The nanobody covered a surface made mostly of loops on its target, a bacterial cupin type-2 domain-containing protein, including a stretch near the C-terminus that mixes aromatic and charged side chains. All structures and outcomes here were computed, and none was checked experimentally.

Target: MEVKNIETELKNAPIDKGASIKIAKLTGDDALSIFAAEVAPHSRLNPHYHTSGIETYQVYRGTGLMRIGRPDGETAVWTDELHVKTGDCFSIPEGSVHQIVNESDAPLMVIFSCPAAHLGNDRFFVKD

Starting nanobody: QVQLQESGGGLVQPGGSLRLSCAASGSIDDIAQFGWYRQPPGKQREWVATINDGGRTLYADSVKGRFAISRDNAKNTVYLQMNDLKPEDTAVYYCNARSLFSDSWGQGTQVTVSS

Predicted structure:
Amino acid sequence: MEVKNIETELKNAPIDKGASIKIAKLTGDDALSIFAAEVAPHSRLNPHYHTSGIETYQVYRGTGLMRIGRPDGETAVWTDELHVKTGDCFSIPEGSVHQIVNESDAPLMVIFSCPAAHLGNDRFFVKD
Amino acid sequence: QVQLQESGGGLVQPGGSLRLSCAASGSIDDIAQFGWYRQPPGKQREWVATINDGGRTLYADSVKGRFAISRDNAKNTVYLQMNDLKPEDTAVYYCNARSLFSDSWGQGTQVTVSS
Repeated sequence: MEVKNIETELKNAPIDKGASIKIAKLTGDDALSIFAAEVAPHSRLNPHYHTSGIETYQVYRGTGLMRIGRPDGETAVWTDELHVKTGDCFSIPEGSVHQIVNESDAPLMVIFSCPAAHLGNDRFFVKD
Repeated sequence: QVQLQESGGGLVQPGGSLRLSCAASGSIDDIAQFGWYRQPPGKQREWVATINDGGRTLYADSVKGRFAISRDNAKNTVYLQMNDLKPEDTAVYYCNARSLFSDSWGQGTQVTVSS
């Protein structure tokens, strides 16, 4: 059984092109995996959704905004905005479009869990 | 940066077929999804088809059963096979590539379906 540390794995994670996000797999299998992510200050990710499985979030450090909606073709109908801070936990239901936004001057670090496919073949991007 | 170049457009009769190509270059390892969009004369750009990094496809209702999106990863190229073309398919067709942080577009290729 391998033990991974959130901060160690984020420090060593490859920086995405554009320096907007770091993602590290922490543990789990295809059915349930746990990841850490770090969203750079003043950054937002492109919105996307998954067709199967819930995605859960725990804010490890920082503040942020999670936009939630439903897909309408290749766009989103936005229905909710969650203003989140360190210690907050929330879920994204399957099928829901979601977009994480960091408008602050500090990194936003989250732990999220989902089926492994959410970072692969069960991920569909919509227009921001 | 991802650069996208469409080709394969042209004039075709109703009922005909056409294959569009979109060659991707530059920072292509980060591309998570390709799509095709079209802009009919005097209308807003509309979505046509999507293929994600796992090869799963989605289609607009208006093209289901007639159009097929595919990708050739060895050539970094995405295709749109268009069969049974109708006059309402007349549009400029755009290739799109998306990732978690980028959204890149080609310049478009004209498809005209006319007698």

Numbering runs sequentially along each chain, and all mutations were in the nanobody. Each variant was compared with the working design, meaning the best one so far.

## Variant 1: G54N/L100F

G54 in CDR2 grazed target N121, while L100 in CDR3 rested on target F125 and shared a backbone hydrogen bond with target N46. Against the working design, the pair lost heavily on predicted binding. N54 packed against N121, and F100 added target L45, H48 and R123, so the extra contacts did not explain the loss.

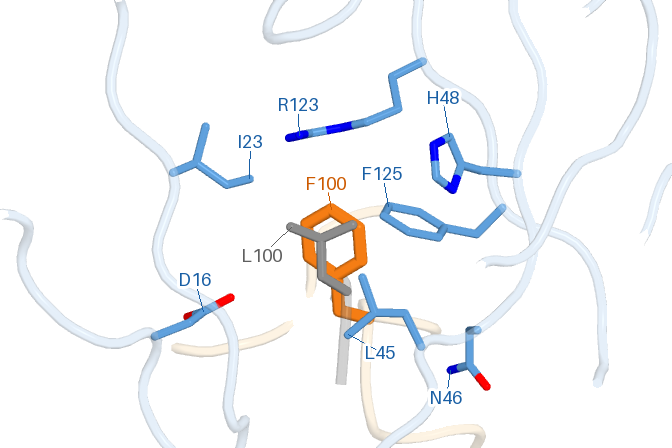
L100F beside target L45, H48, R123 and F125, with the old side chain gray, the new one orange and the target blue. These views use one predicted model apiece and draw its polar contacts as dashes; a bond that most other predictions lack is treated as absent in the text.

## Variant 2: D30Y/G54R

D30 in CDR1 only brushed target K17, as G54 did target N121. The binder with D30Y/G54R was predicted to underperform the working design badly. Y30 lay against target D16 and K17, hydrogen bonding to the latter's backbone, and R54 met target G120 and N121. Losing G54 was the common thread with variant 1, perhaps because the loop needed glycine's flexibility.

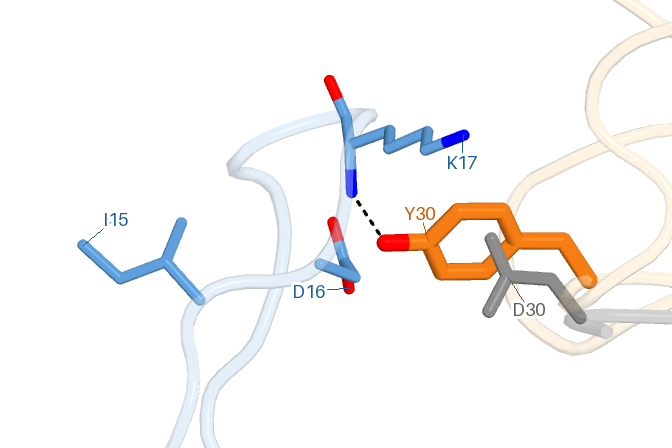
D30Y with target I15, D16 and K17.

## Variant 3: S99N

S99 in CDR3 hydrogen bonded to target N46 through its own backbone. S99N was likely a wash for binding. Asparagine kept that bond, which presumably depended little on the side chain.

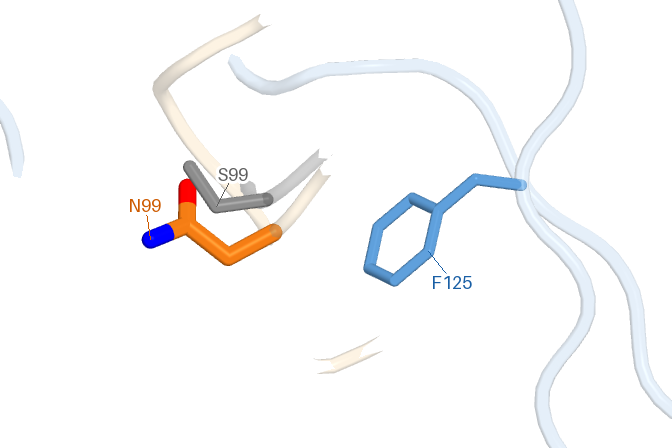
S99N with target F125.

## Variant 4: D53N/L100W

D53 in CDR2 formed a salt bridge with target R123, and L100 sat on target F125. Against the working design, D53N/L100W won on predicted binding and was carried forward.

N53 gave up the salt bridge, but W100 spread across target I21, I23, L45, H48, R123 and F125 while keeping the backbone bond to N46. Binder I31 also settled against R123. The broad indole ring plausibly filled this largely hydrophobic patch better than leucine, though neither mutation was tried alone.

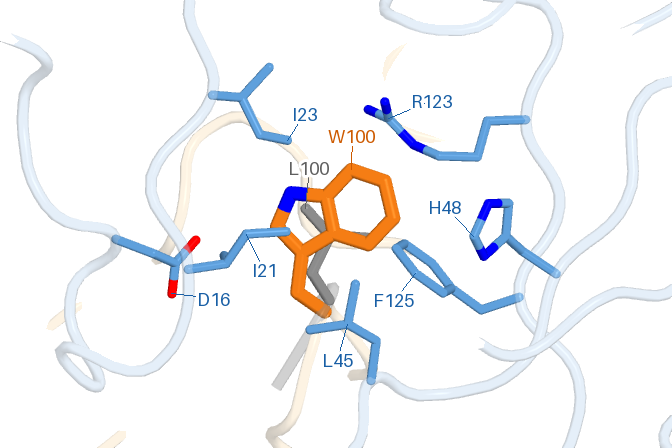
L100W among target I21, I23, L45, H48, R123 and F125.

## Variant 5: W100N/F101R

W100 covered that patch, and neighboring F101 lay on target G18 and S20. The binder with W100N/F101R was predicted to fall far short of the working design. N100 retained only F125 and the N46 bond, and R101 hardly reached the target. Trading both aromatic rings for polar groups probably sacrificed too much buried surface.

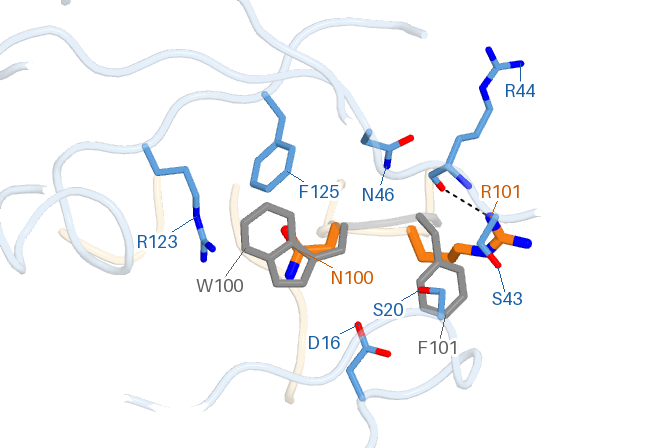
W100N/F101R with target D16, S20, R44, N46, R123 and F125.

## Variant 6: R98G/F101L

R98 in CDR3 ran along target F125, V126 and K127, while F101 touched target G18 and S20. R98G/F101L was likely a setback for binding. G98 made no lasting contact, and L101 kept only S20. Stripping the long side chain from position 98 was a plausible cause.

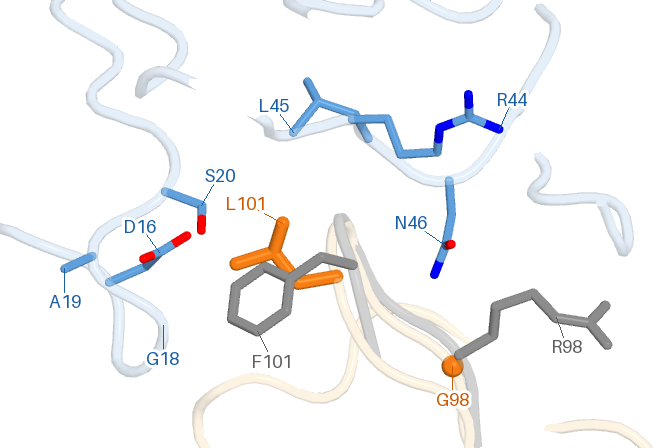
R98G/F101L with target D16, G18, S20, R44, L45 and N46.

## Variant 7: S99N/F101L

S99 supplied a backbone bond to target N46, and F101 leaned on target G18 and S20. Against the working design, this pair roughly tied on predicted binding. N99 preserved the bond, and L101 found target S20, I21 and L45. Leucine thus seemed acceptable at 101, pointing to R98G as the problem in variant 6.

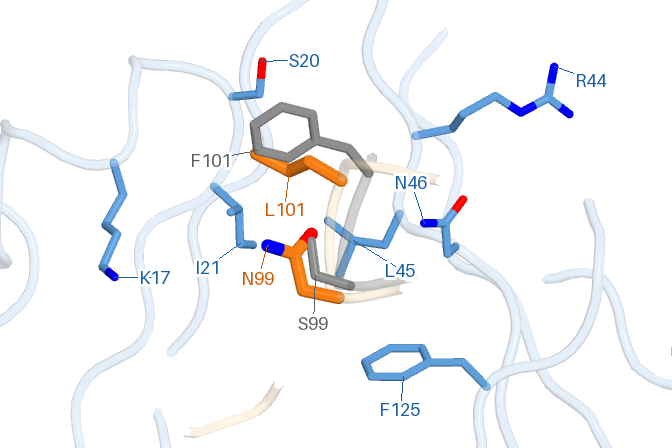
S99N/F101L with target S20, I21, L45, N46 and F125.

## Variant 8: N53Y/W100M

N53 skimmed target G120 and R123, while W100 spanned the patch from target I21 to F125. The binder with N53Y/W100M was predicted to underperform the working design. Y53 packed against G120, and M100 held I23, L45 and F125 but lost I21, H48 and R123. Methionine may have been too narrow here, although the tyrosine could share the blame.

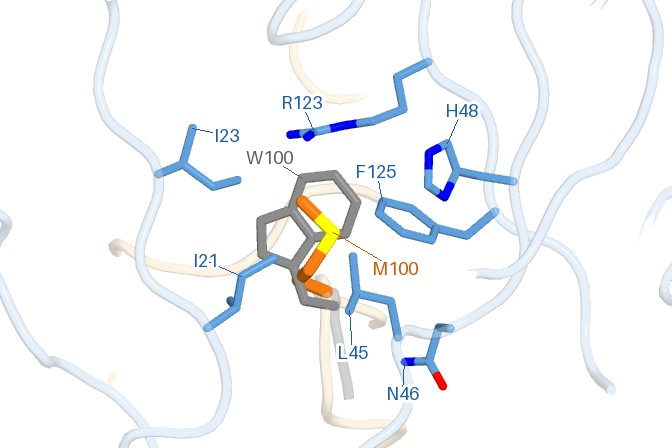
W100M among target I21, I23, L45, H48, R123 and F125.

## Variant 9: R56V/F101Y

R56 in CDR2 made a salt bridge with target D122, hydrogen bonded to target T51 and the N121 backbone, and packed against N121 and F124. F101 rested on target G18 and S20. R56V/F101Y was likely a step back for binding. V56 kept only F124, and Y101 shifted to target D16. Valine's inability to replace arginine's polar bonds offered the simplest explanation.

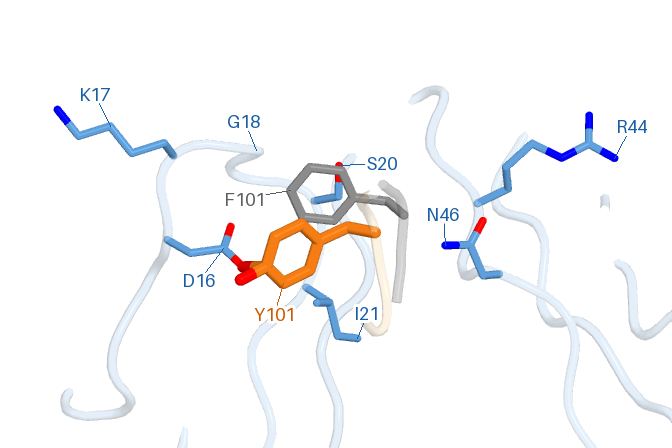
F101Y with target D16, K17, G18 and S20.

## Variant 10: N52Y/F101S

N52 in CDR2 hydrogen bonded to the backbone of target N121 and R123 and touched F124, while F101 lay on target G18 and S20. Against the working design, the pair lost by a wide margin on predicted binding. Y52 kept F124 but lost the backbone bonds, and S101 traded packing for a hydrogen bond to target D16. Either loss could have mattered.

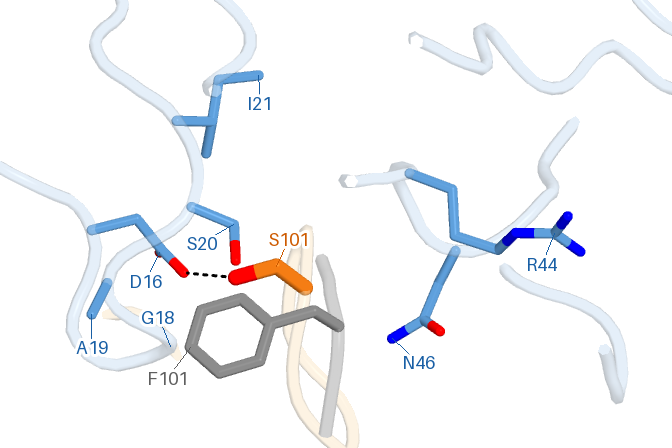
F101S with target D16, G18, A19 and S20.

## Variant 11: R98M

R98 lay along target F125, V126 and K127. The binder with R98M was predicted to outbind the working design, and it took over that role.

M98 kept those contacts and added target N46. Binder N96 and D103 now engaged K127, and N53 bonded to the backbone of target G120, although R56 let go of N121. Methionine probably preserved the packing that glycine lacked while removing a positive charge beside the lysine.

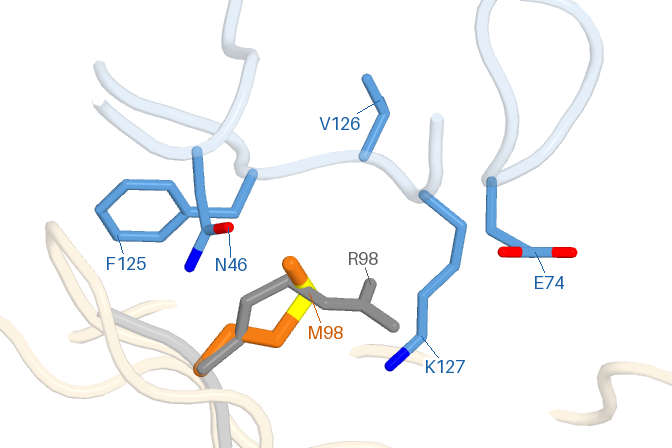
R98M with target N46, E74, F125, V126 and K127.

## Variant 12: I31A/F101Y

I31 in CDR1 packed against target R123 and F125, and F101 now nestled among target A19, S20, I21, R44 and L45. I31A/F101Y was likely neutral for binding. A31 largely withdrew, and Y101 moved to target D16, K17 and G18. Neither original contact set appeared essential, which also implicated R56V in variant 9.

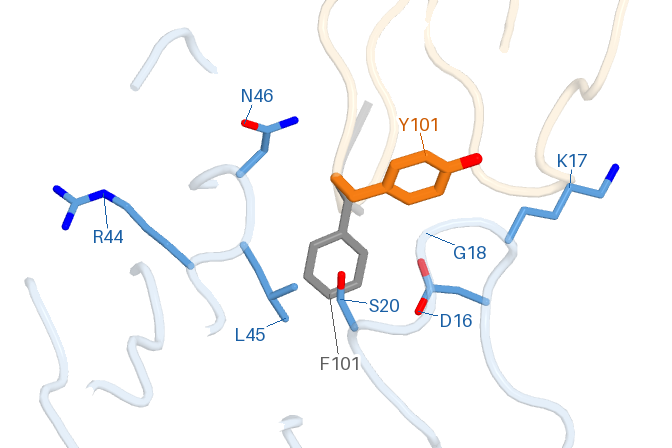
F101Y with target D16, K17, G18, S20, R44 and L45.

## Variant 13: S102T

S102 in CDR3 used its backbone to hydrogen bond with target N46. Against the working design, S102T came out about even on predicted binding. Threonine kept the bond, and its extra methyl group apparently contributed little.

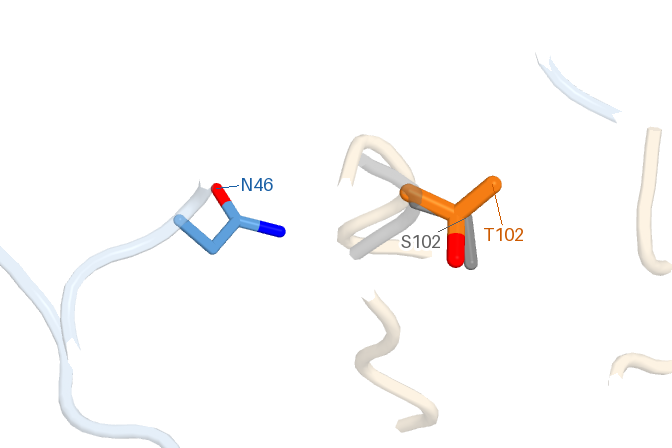
S102T with target N46.

## Variant 14: G54N/D103E

G54 sat lightly against target N121, and D103 in CDR3 packed and formed a salt bridge with target K127. The binder with G54N/D103E was predicted to trail the working design by a long way. N54 pressed against N121. E103 kept the salt bridge, but binder N96 and M98 lost K127, and binder Y37 lost its hydrogen bond to target E74. The longer acid may have disturbed that cluster, though replacing G54 was again a suspect.

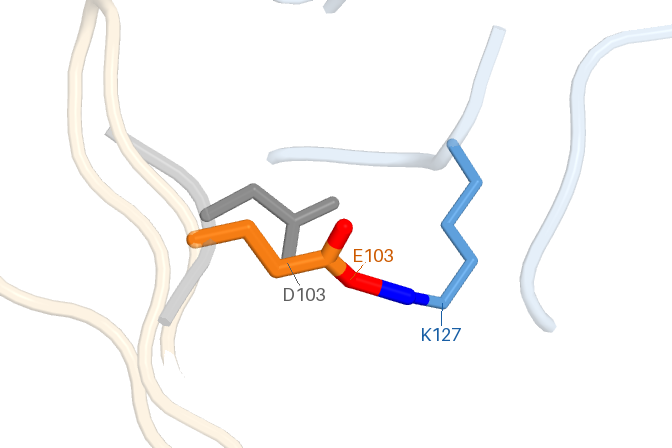
D103E with target K127.

## Variant 15: S102R/D103T

S102 bonded through its backbone to target N46, and D103 paired with target K127. S102R/D103T was likely a setback for binding. R102 added a hydrogen bond to the backbone of target K17, and T103 bonded to N46. These apparently failed to offset losing the salt bridge and binder N96's bond to K127.

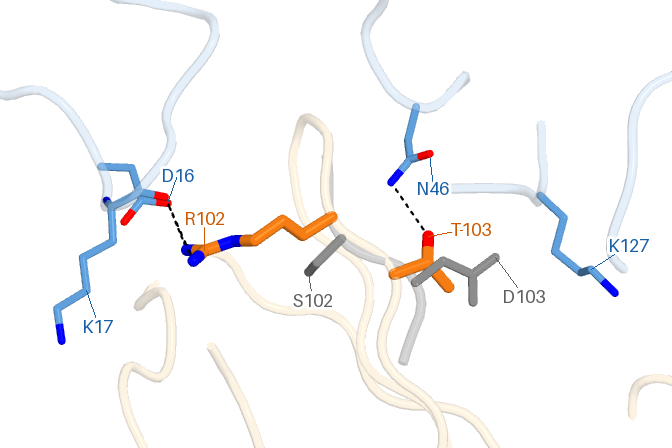
S102R/D103T with target D16, K17, N46 and K127.

## Variant 16: Q33W

Q33 in CDR1 packed against target F124 and F125 and hydrogen bonded to the F125 backbone. Against the working design, Q33W lost heavily on predicted binding. The binder could no longer be placed reliably, so its contacts were unknown. Tryptophan may have been too bulky to stand in for glutamine's slim amide.

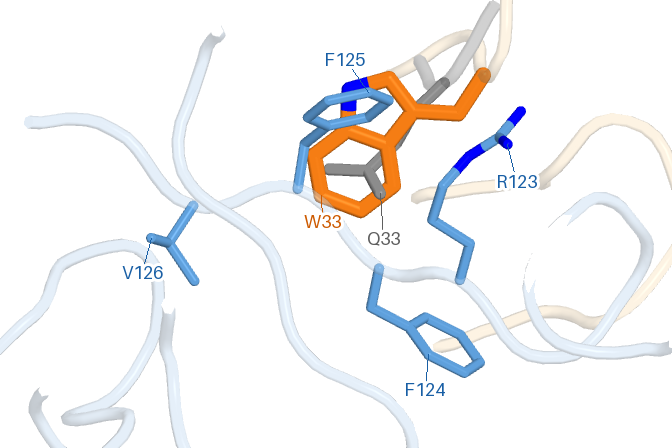
Q33W with target R123, F124, F125 and V126.

## Variant 17: Q33Y/N52D

Q33 bonded to the backbone of target F125, and N52 to that of target N121 and R123. The binder with Q33Y/N52D was predicted to do far worse than the working design. Again, no trustworthy binding arrangement emerged. Another aromatic at 33 may have been enough, but aspartate also lacks asparagine's side-chain hydrogen bond donor.

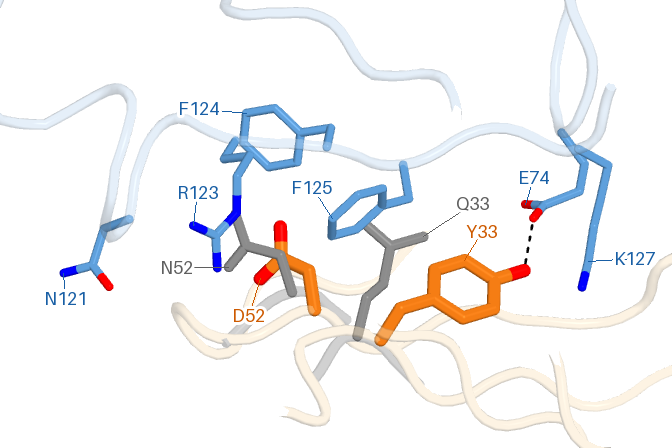
Q33Y/N52D with target N121, R123, F124 and F125.

## What the target wanted

The best design was variant 11, carrying D53N/R98M/L100W. It had a confidently modelled interface and was predicted to bind far better than the starting nanobody.

Final sequence: QVQLQESGGGLVQPGGSLRLSCAASGSIDDIAQFGWYRQPPGKQREWVATINNGGRTLYADSVKGRFAISRDNAKNTVYLQMNDLKPEDTAVYYCNAMSWFSDSWGQGTQVTVSS

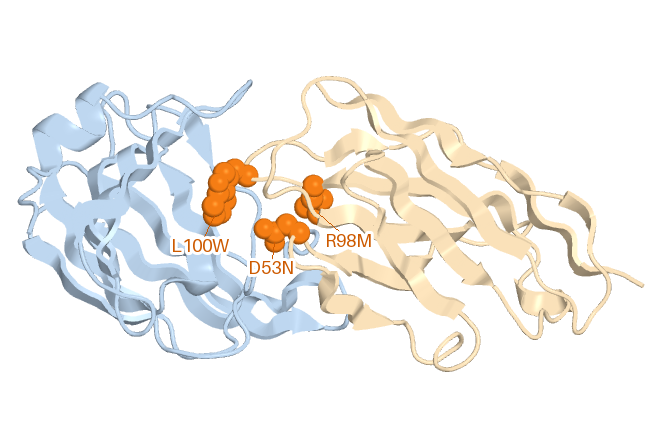
The final complex, with the target pale blue, the binder pale orange and side chains that differ from the start as orange spheres.

The predictions favored a broad aromatic at binder position 100, covering target I23, L45, H48, R123 and F125, and a long, uncharged side chain at 98 beside target K127. They also favored keeping the amides of Q33 and N52 against the target backbone, R56 opposite target D122, and D103 opposite K127. Framework Y37 and W47 met target E74 but were never varied.

Binder positions 99 and 102 held target N46 through their backbones and accepted conservative swaps, while 101 tolerated leucine or tyrosine. The changes to avoid were aromatics at 33, shrinking 98 or 100, removing the polar groups at 52, 56 or 103, and replacing G54. Of these, only Q33W was tried alone, so the other warnings rested on paired mutations.